Scientist: The target is a DUF2786 domain-containing protein from Actinomycetota, possibly just one domain of it: MSSQRERIQSLLSLAQHPNTPQAEAETALAMASKLMQKHGLNETDIADVPNEDVSIVSETVVVTGPYRVRRVNVLYVIAKMHSCASYRAFDSHDGCVLVIYGRPADIFATRTLFAAADALGARLLPRGSRSWRVSWWSGFQSGIEESLSGARKEFISETQGAGLVLADRMKRATDTMYASAPPLRGGTYYSDTSSGAHASGRNAGRGFGASGRSFTSGVRGELQ

The starting design is a 63-residue minibinder: DIMGYYVSKSLKKKIEKKIKKLLKKGKTPEEIIEILKDEVADDVGGEKEAIEVMKEILEKLLS

How does it sit?

Colleague: Every structure and binding outcome here is computed, not measured. The binder's N-terminal strand pairs with a target strand through backbone hydrogen bonds, from binder G4, Y6 and S8 to target R88 and F90. Binder Y5 also bonds to the backbone of target R185 in a neighboring loop. From the third helix, binder E49 and E56 form salt bridges with target R88 and R185, respectively.

Scientist: Take S8N+S10N. Binder S8 hydrogen-bonds to target F90 and D91, and S10, in the first helix, to D91 and S92. What happens?

Colleague: The modelled interaction gets weaker, so the starting design remains the incumbent, our best so far. No reliable pose emerges. Serine's short reach may suit this target loop better than asparagine's, though either mutation could be responsible.

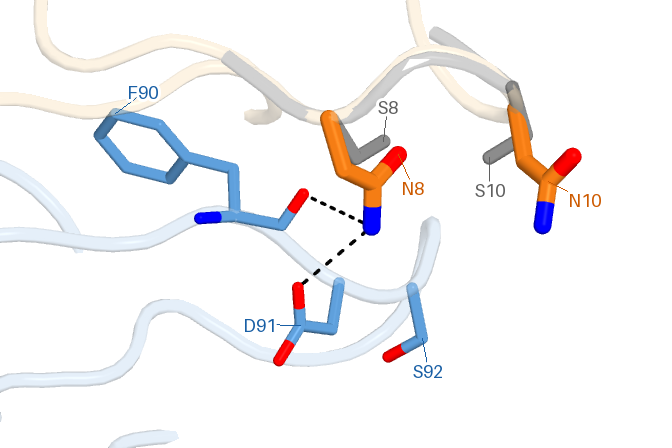
S8N+S10N, with old side chains gray, new ones orange, and target F90, D91 and S92 blue. These views use one predicted model apiece and draw its polar contacts as dashes; the text follows the consensus of the predictions, so the two can differ.

Scientist: What about G4P+Y6V? G4, just before the strand, offers only its backbone bond to target R88, while Y6 rests against target Y87 and P182.

Colleague: A large predicted gain makes this the incumbent. Both positions keep their backbone bonds. P4 now nestles against target Y76, Y87 and L184, and V6 against Y87 and A89. Proline plausibly fills a hydrophobic patch and stiffens the loop, while valine favors strands, but their contributions cannot be separated.

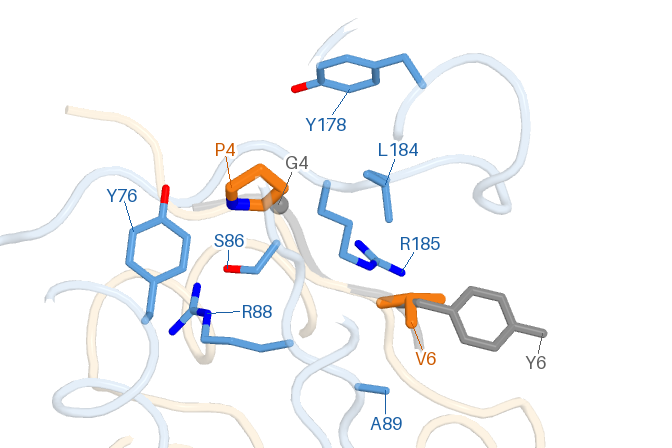
G4P+Y6V, with target Y76, R88, A89 and L184.

Scientist: And Y5F+S8V? Y5 lies against target R88, F90 and R185, and S8 hydrogen-bonds to target D91.

Colleague: The modelled interaction gets much weaker, and the binder cannot be placed with confidence. Both mutations remove a hydroxyl. Valine cannot supply serine's side-chain hydrogen bond, which may be part of the cost.

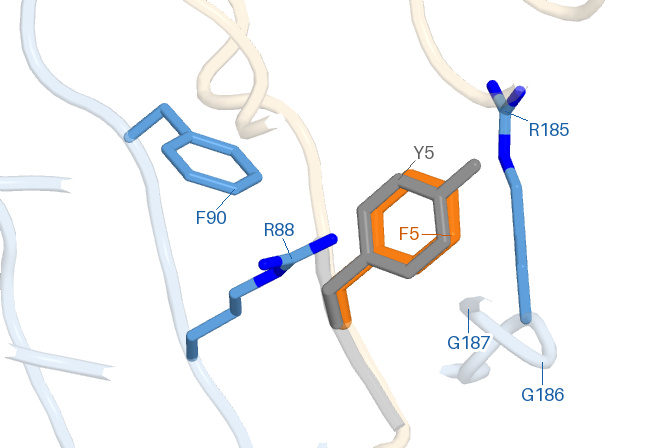
Y5F, with target R88, F90 and R185.

Scientist: In P4G+V44I, the proline touches target Y76, Y87 and L184, while V44, in the second helix, grazes target V69 and F90. How does that fare?

Colleague: It brings a large predicted loss. I44 settles against target F90, but G4 retains only the backbone bond to R88. Since V6 is still present, this suggests the proline's packing matters, although isoleucine may carry its own penalty.

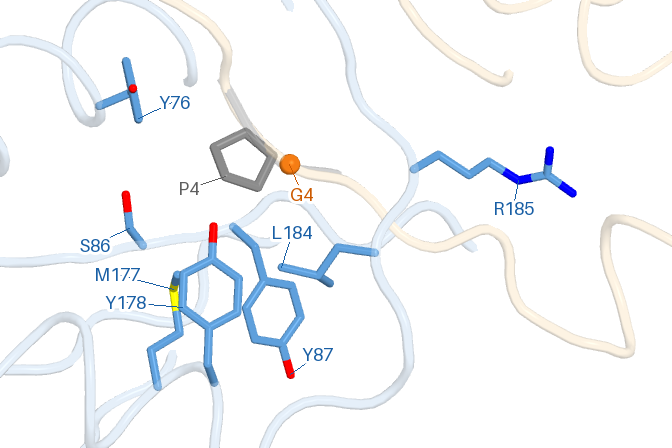
P4G, with target Y76, Y87 and L184.

Scientist: P4M+D42L changes that same proline, plus a second-helix aspartate that forms salt bridges with target R70 and R130. What follows?

Colleague: A much weaker modelled interaction, without a trustworthy pose. Methionine is hydrophobic but lacks proline's rigidity, and leucine cannot pair with an arginine's charge. Either could explain it.

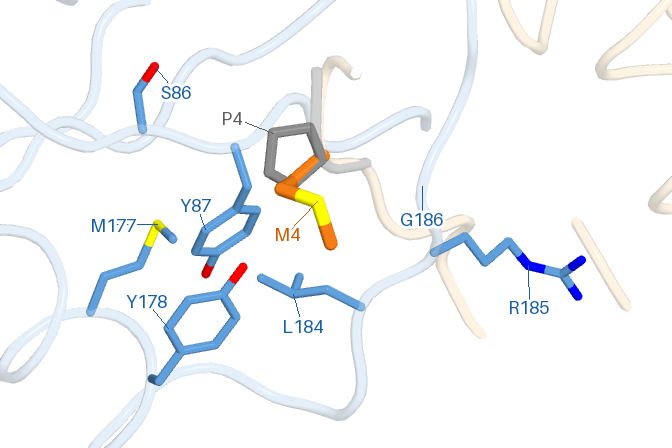
P4M, with target Y87, M177, Y178 and L184.

Scientist: Consider D38E+K48L. D38, in the second helix, has no lasting target contact, and K48, in the third, only brushes target T188.

Colleague: The modelled interaction gets stronger, and both mutations join the incumbent. L48 lies against target Y189 and Y190, while E38 still makes no consistent contact. Leucine meeting aromatic rings is the likelier explanation, though no variant tests it alone.

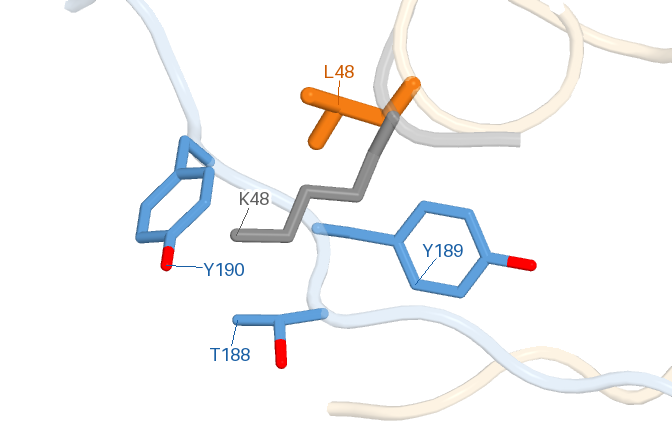
K48L, with target T188, Y189 and Y190.

Scientist: What does P4N+V44I do? P4 still sits on target Y76, Y87 and L184, and V44 just reaches target F90.

Colleague: The predicted loss is large. N4 keeps contact with target Y87 and L184 and hydrogen-bonds to Y76 and Y178, while I44 leans on target F90. Those contacts look reasonable and do not readily explain the result. Proline's rigidity, or its fit against Y76, may be worth more than added hydrogen bonds.

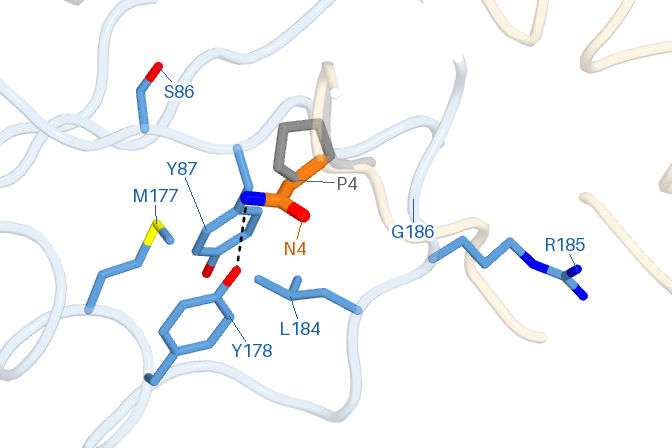
P4N, with target Y87, Y178 and L184.

Scientist: M3I+P4G changes that proline together with its loop neighbor. M3 touches target N73, Y76, R88 and Y189, and its backbone bonds to the latter two. And the result?

Colleague: The modelled interaction weakens sharply. I3 gains a backbone bond to target G187 but packs against only Y76 and R88, and G4 again keeps just its backbone bond. The loop probably covers too little of the target.

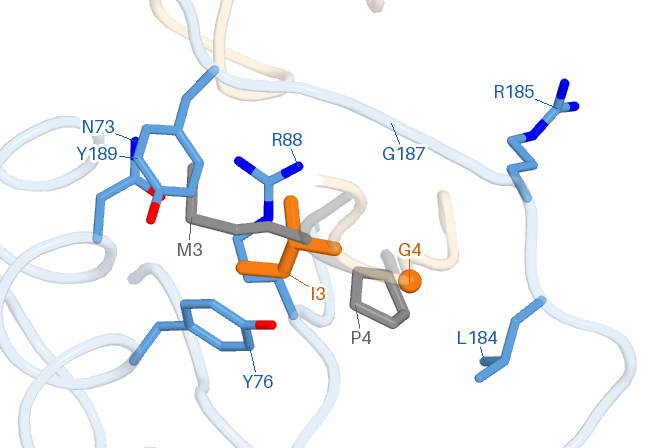
M3I+P4G, with target N73, Y76, R88, L184 and Y189.

Scientist: How about Y5M+E52Q? Y5 contacts target R88, F90, R185 and G186, while E52, in the third helix, skims target R185 through G187.

Colleague: That is a large predicted loss, with no dependable placement. A flat aromatic ring can stack against arginines and phenylalanine, and flexible methionine may substitute poorly. Removing a negative charge near target R185 could also contribute.

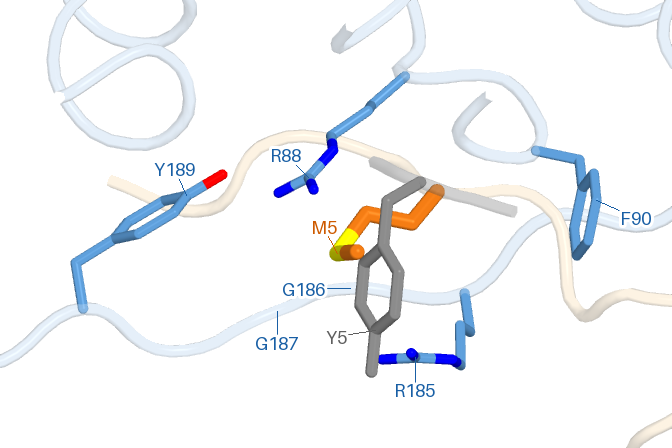
Y5M, with target R88, F90, R185 and G186.

Scientist: Then L11V+E56R. L11, in the first helix, covers target F90, D91 and S92, and E56 pairs with target R185.

Colleague: Here the modelled interaction is far weaker and the pose uncertain. Valine may be too short to cover that surface, and arginine would put a positive charge beside another where there was a salt bridge.

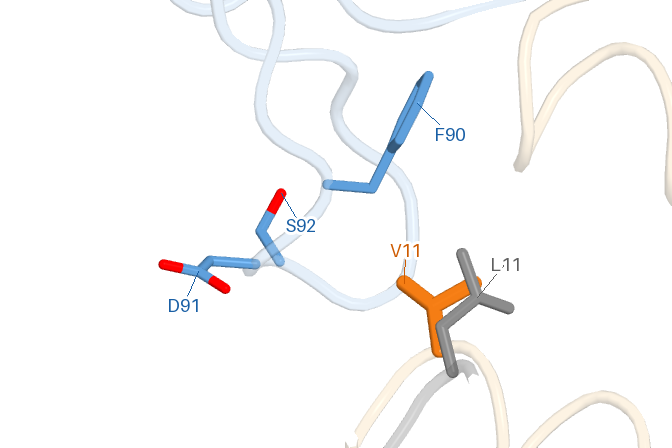
L11V, with target F90, D91 and S92.

Scientist: Y5L+E49Y replaces the tyrosine lying between the target's strand and loop, and the glutamate that pairs with target R88 and hydrogen-bonds to Y189. What is predicted?

Colleague: A large predicted loss, again without a convincing pose. The variant gives up both an aromatic ring and a negative charge beside target R88, so it plausibly suits that arginine less well.

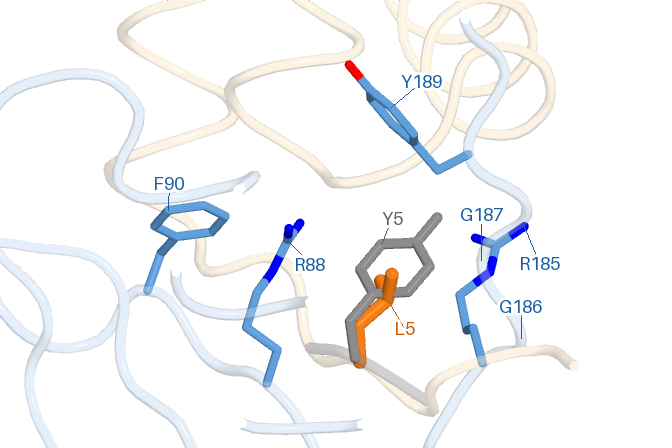
Y5L, with target R88, F90, R185 and Y189.

Scientist: And V7Q+G45V? V7, on the strand, grazes target F90 and R185. G45, in the loop before the third helix, lightly meets target V69, R70, N73, R88 and F90.

Colleague: The modelled interaction becomes much weaker. Q7 reaches target R185 and V45 meets target G187, but binder V6 loses its backbone bond to F90, and binder M3 its bond to R88. Added bulk in place of glycine may shift the binder and loosen the strand pairing.

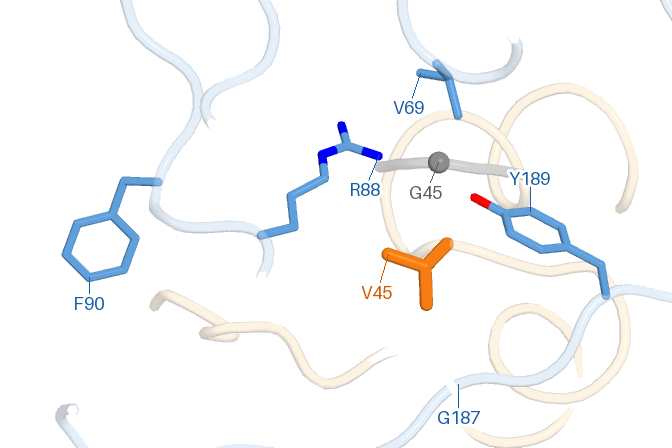
G45V, with target V69, R88, F90 and G187.

Scientist: E49K+V53R alters the third helix, where E49 forms its salt bridge with target R88 and V53 rests on target R185. How does it compare?

Colleague: It gives a large predicted loss, and the binder's position is unresolved. Both new side chains are positive and would face target arginines, so repulsion is a reasonable inference.

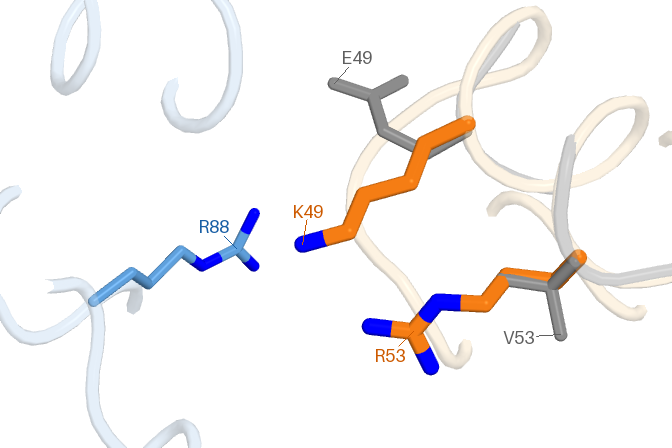
E49K+V53R, with target R88 and the old binder laid onto the new pose.

Scientist: What of V7F+D42T? V7 has only glancing contact with target F90 and R185, and D42 currently pairs with target R130.

Colleague: The modelled interaction is again far weaker. F7 meets target F90, but T42 holds no stable contact, and binder S8 and S10 each lose a contact with target D91. The new aromatic packing apparently cannot offset the missing salt bridge and those nearby disturbances.

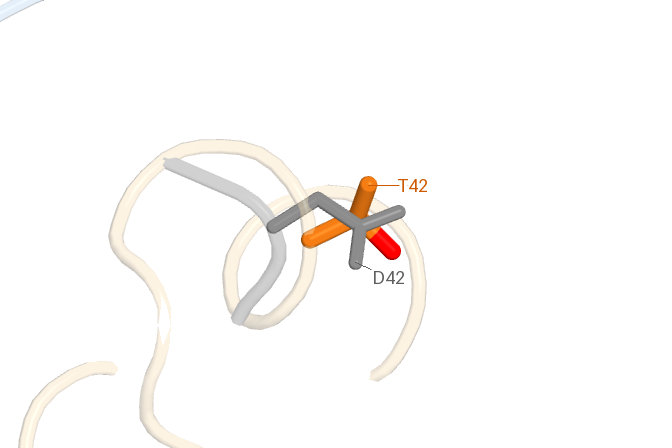
D42T, with the old binder laid onto the new pose and no target residue close enough to draw.

Scientist: In I2H+K12M, I2 touches target G186 and bonds through its backbone to target Y76. K12, in the first helix, sits near the similarly charged target R185. What happens?

Colleague: A large predicted loss. H2 keeps the backbone bond but moves to target G187, and M12 only brushes target R185. Binder M3 loses its bond to R88, and binder V6 its contact with L184. Disturbing the N-terminal segment may outweigh any relief of repulsion.

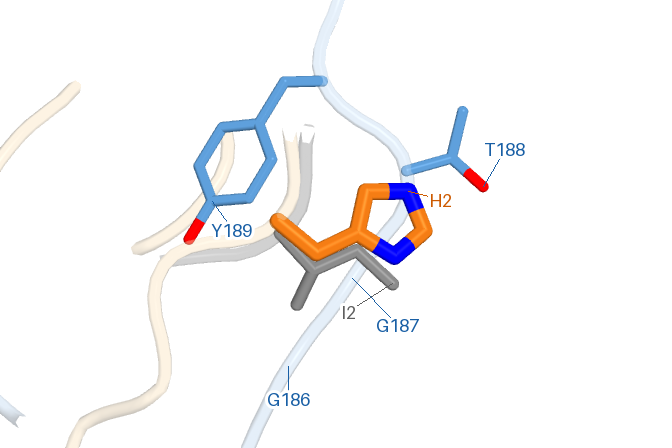
I2H, with target G186, G187, T188 and Y189.

Scientist: K12M+D43L changes that same lysine near target R185, plus a second-helix aspartate that skims target V69 and F90. How does it do?

Colleague: This is a predicted gain, and it becomes the incumbent. M12 now lies along target R185, while L43 remains in marginal contact with target V69 and F90. Replacing charge repulsion with packing is plausible, but D43L may contribute too, since K12M does not bring a gain alongside I2H.

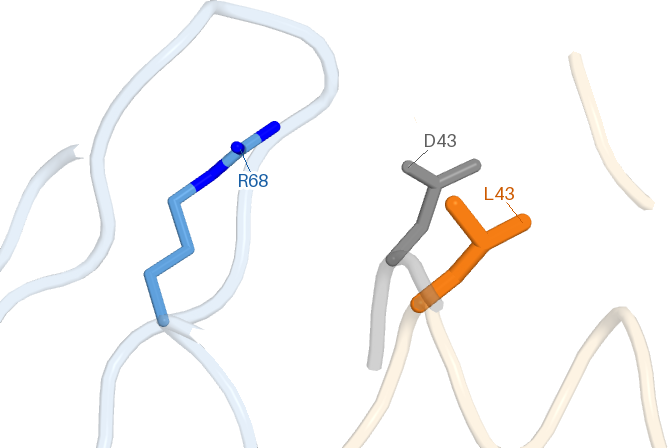
D43L, with target R68.

Scientist: And V44D+L48Y? V44 scarcely reaches target F90, while L48 sits against target T188 and Y189.

Colleague: The modelled interaction weakens greatly. D44 touches target F90 and hydrogen-bonds to R88 and D91, but Y48 leaves the target loop and merely grazes target R70. Losing leucine's packing could be costly, as could placing a charge against phenylalanine.

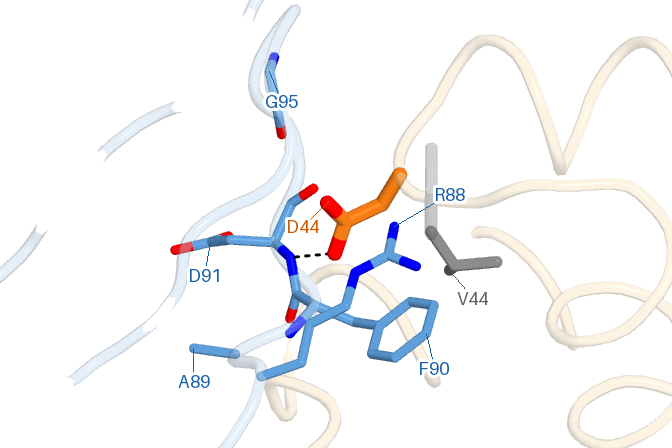
V44D, with target R88, F90 and D91 and the old binder laid onto the new pose.

Scientist: V44I+V53I adds a carbon to each of two valines, which lightly touch target F90 and R185, respectively. What does that do?

Colleague: It produces a large predicted loss. Both isoleucines make fuller contact with those partners, but binder M3, P4 and V6 lose contacts with target R88, Y76 and L184, respectively. Extra bulk on the helices may lever the N-terminal segment out of place.

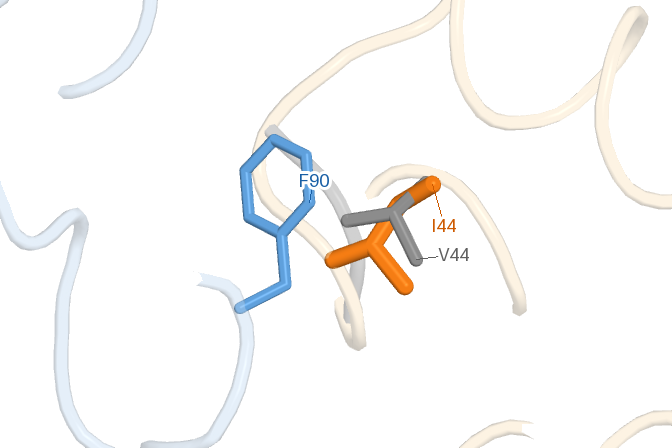
V44I, with target F90 and the old binder laid onto the new pose.

Scientist: Which design is best overall?

Colleague: The incumbent carrying G4P+Y6V+K12M+D38E+D43L+K48L, whose interface is confidently modelled and whose predicted gain over the start is large: DIMPYVVSKSLMKKIEKKIKKLLKKGKTPEEIIEILKEEVADLVGGELEAIEVMKEILEKLLS

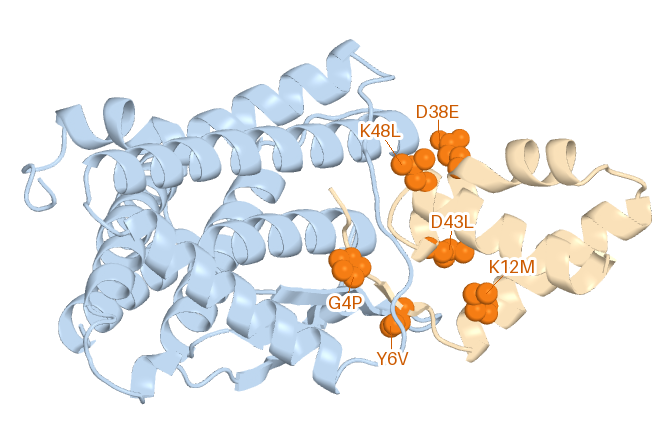
The whole final complex, with the target pale blue, the binder pale orange, and side chains that differ from the start as orange spheres.

Scientist: So what does this target want from a binder?

Colleague: The predictions favor a strand whose backbone pairs with target R88, F90 and R185. Around it, they favor binder M3 for its reach, rigid P4 against target Y76, Y87 and L184, aromatic Y5, and compact V6. Small polar S8 and S10 suit target D91 and S92, while hydrophobic L11, M12 and L48 cover target F90, R185 and Y189, respectively. The site is rich in arginine, so they also favor acids: binder D42 for target R70 and R130, E49 for R88, and E56 for R185.

They disfavor positive charges facing those arginines, replacing binder P4 or Y5, and extra bulk at binder positions 44, 45 and 53. Because the mutations come in pairs, each positional preference is an inference. The recurring lesson is that added contacts bring no predicted gain when the strand and its adjoining loop lose their fit.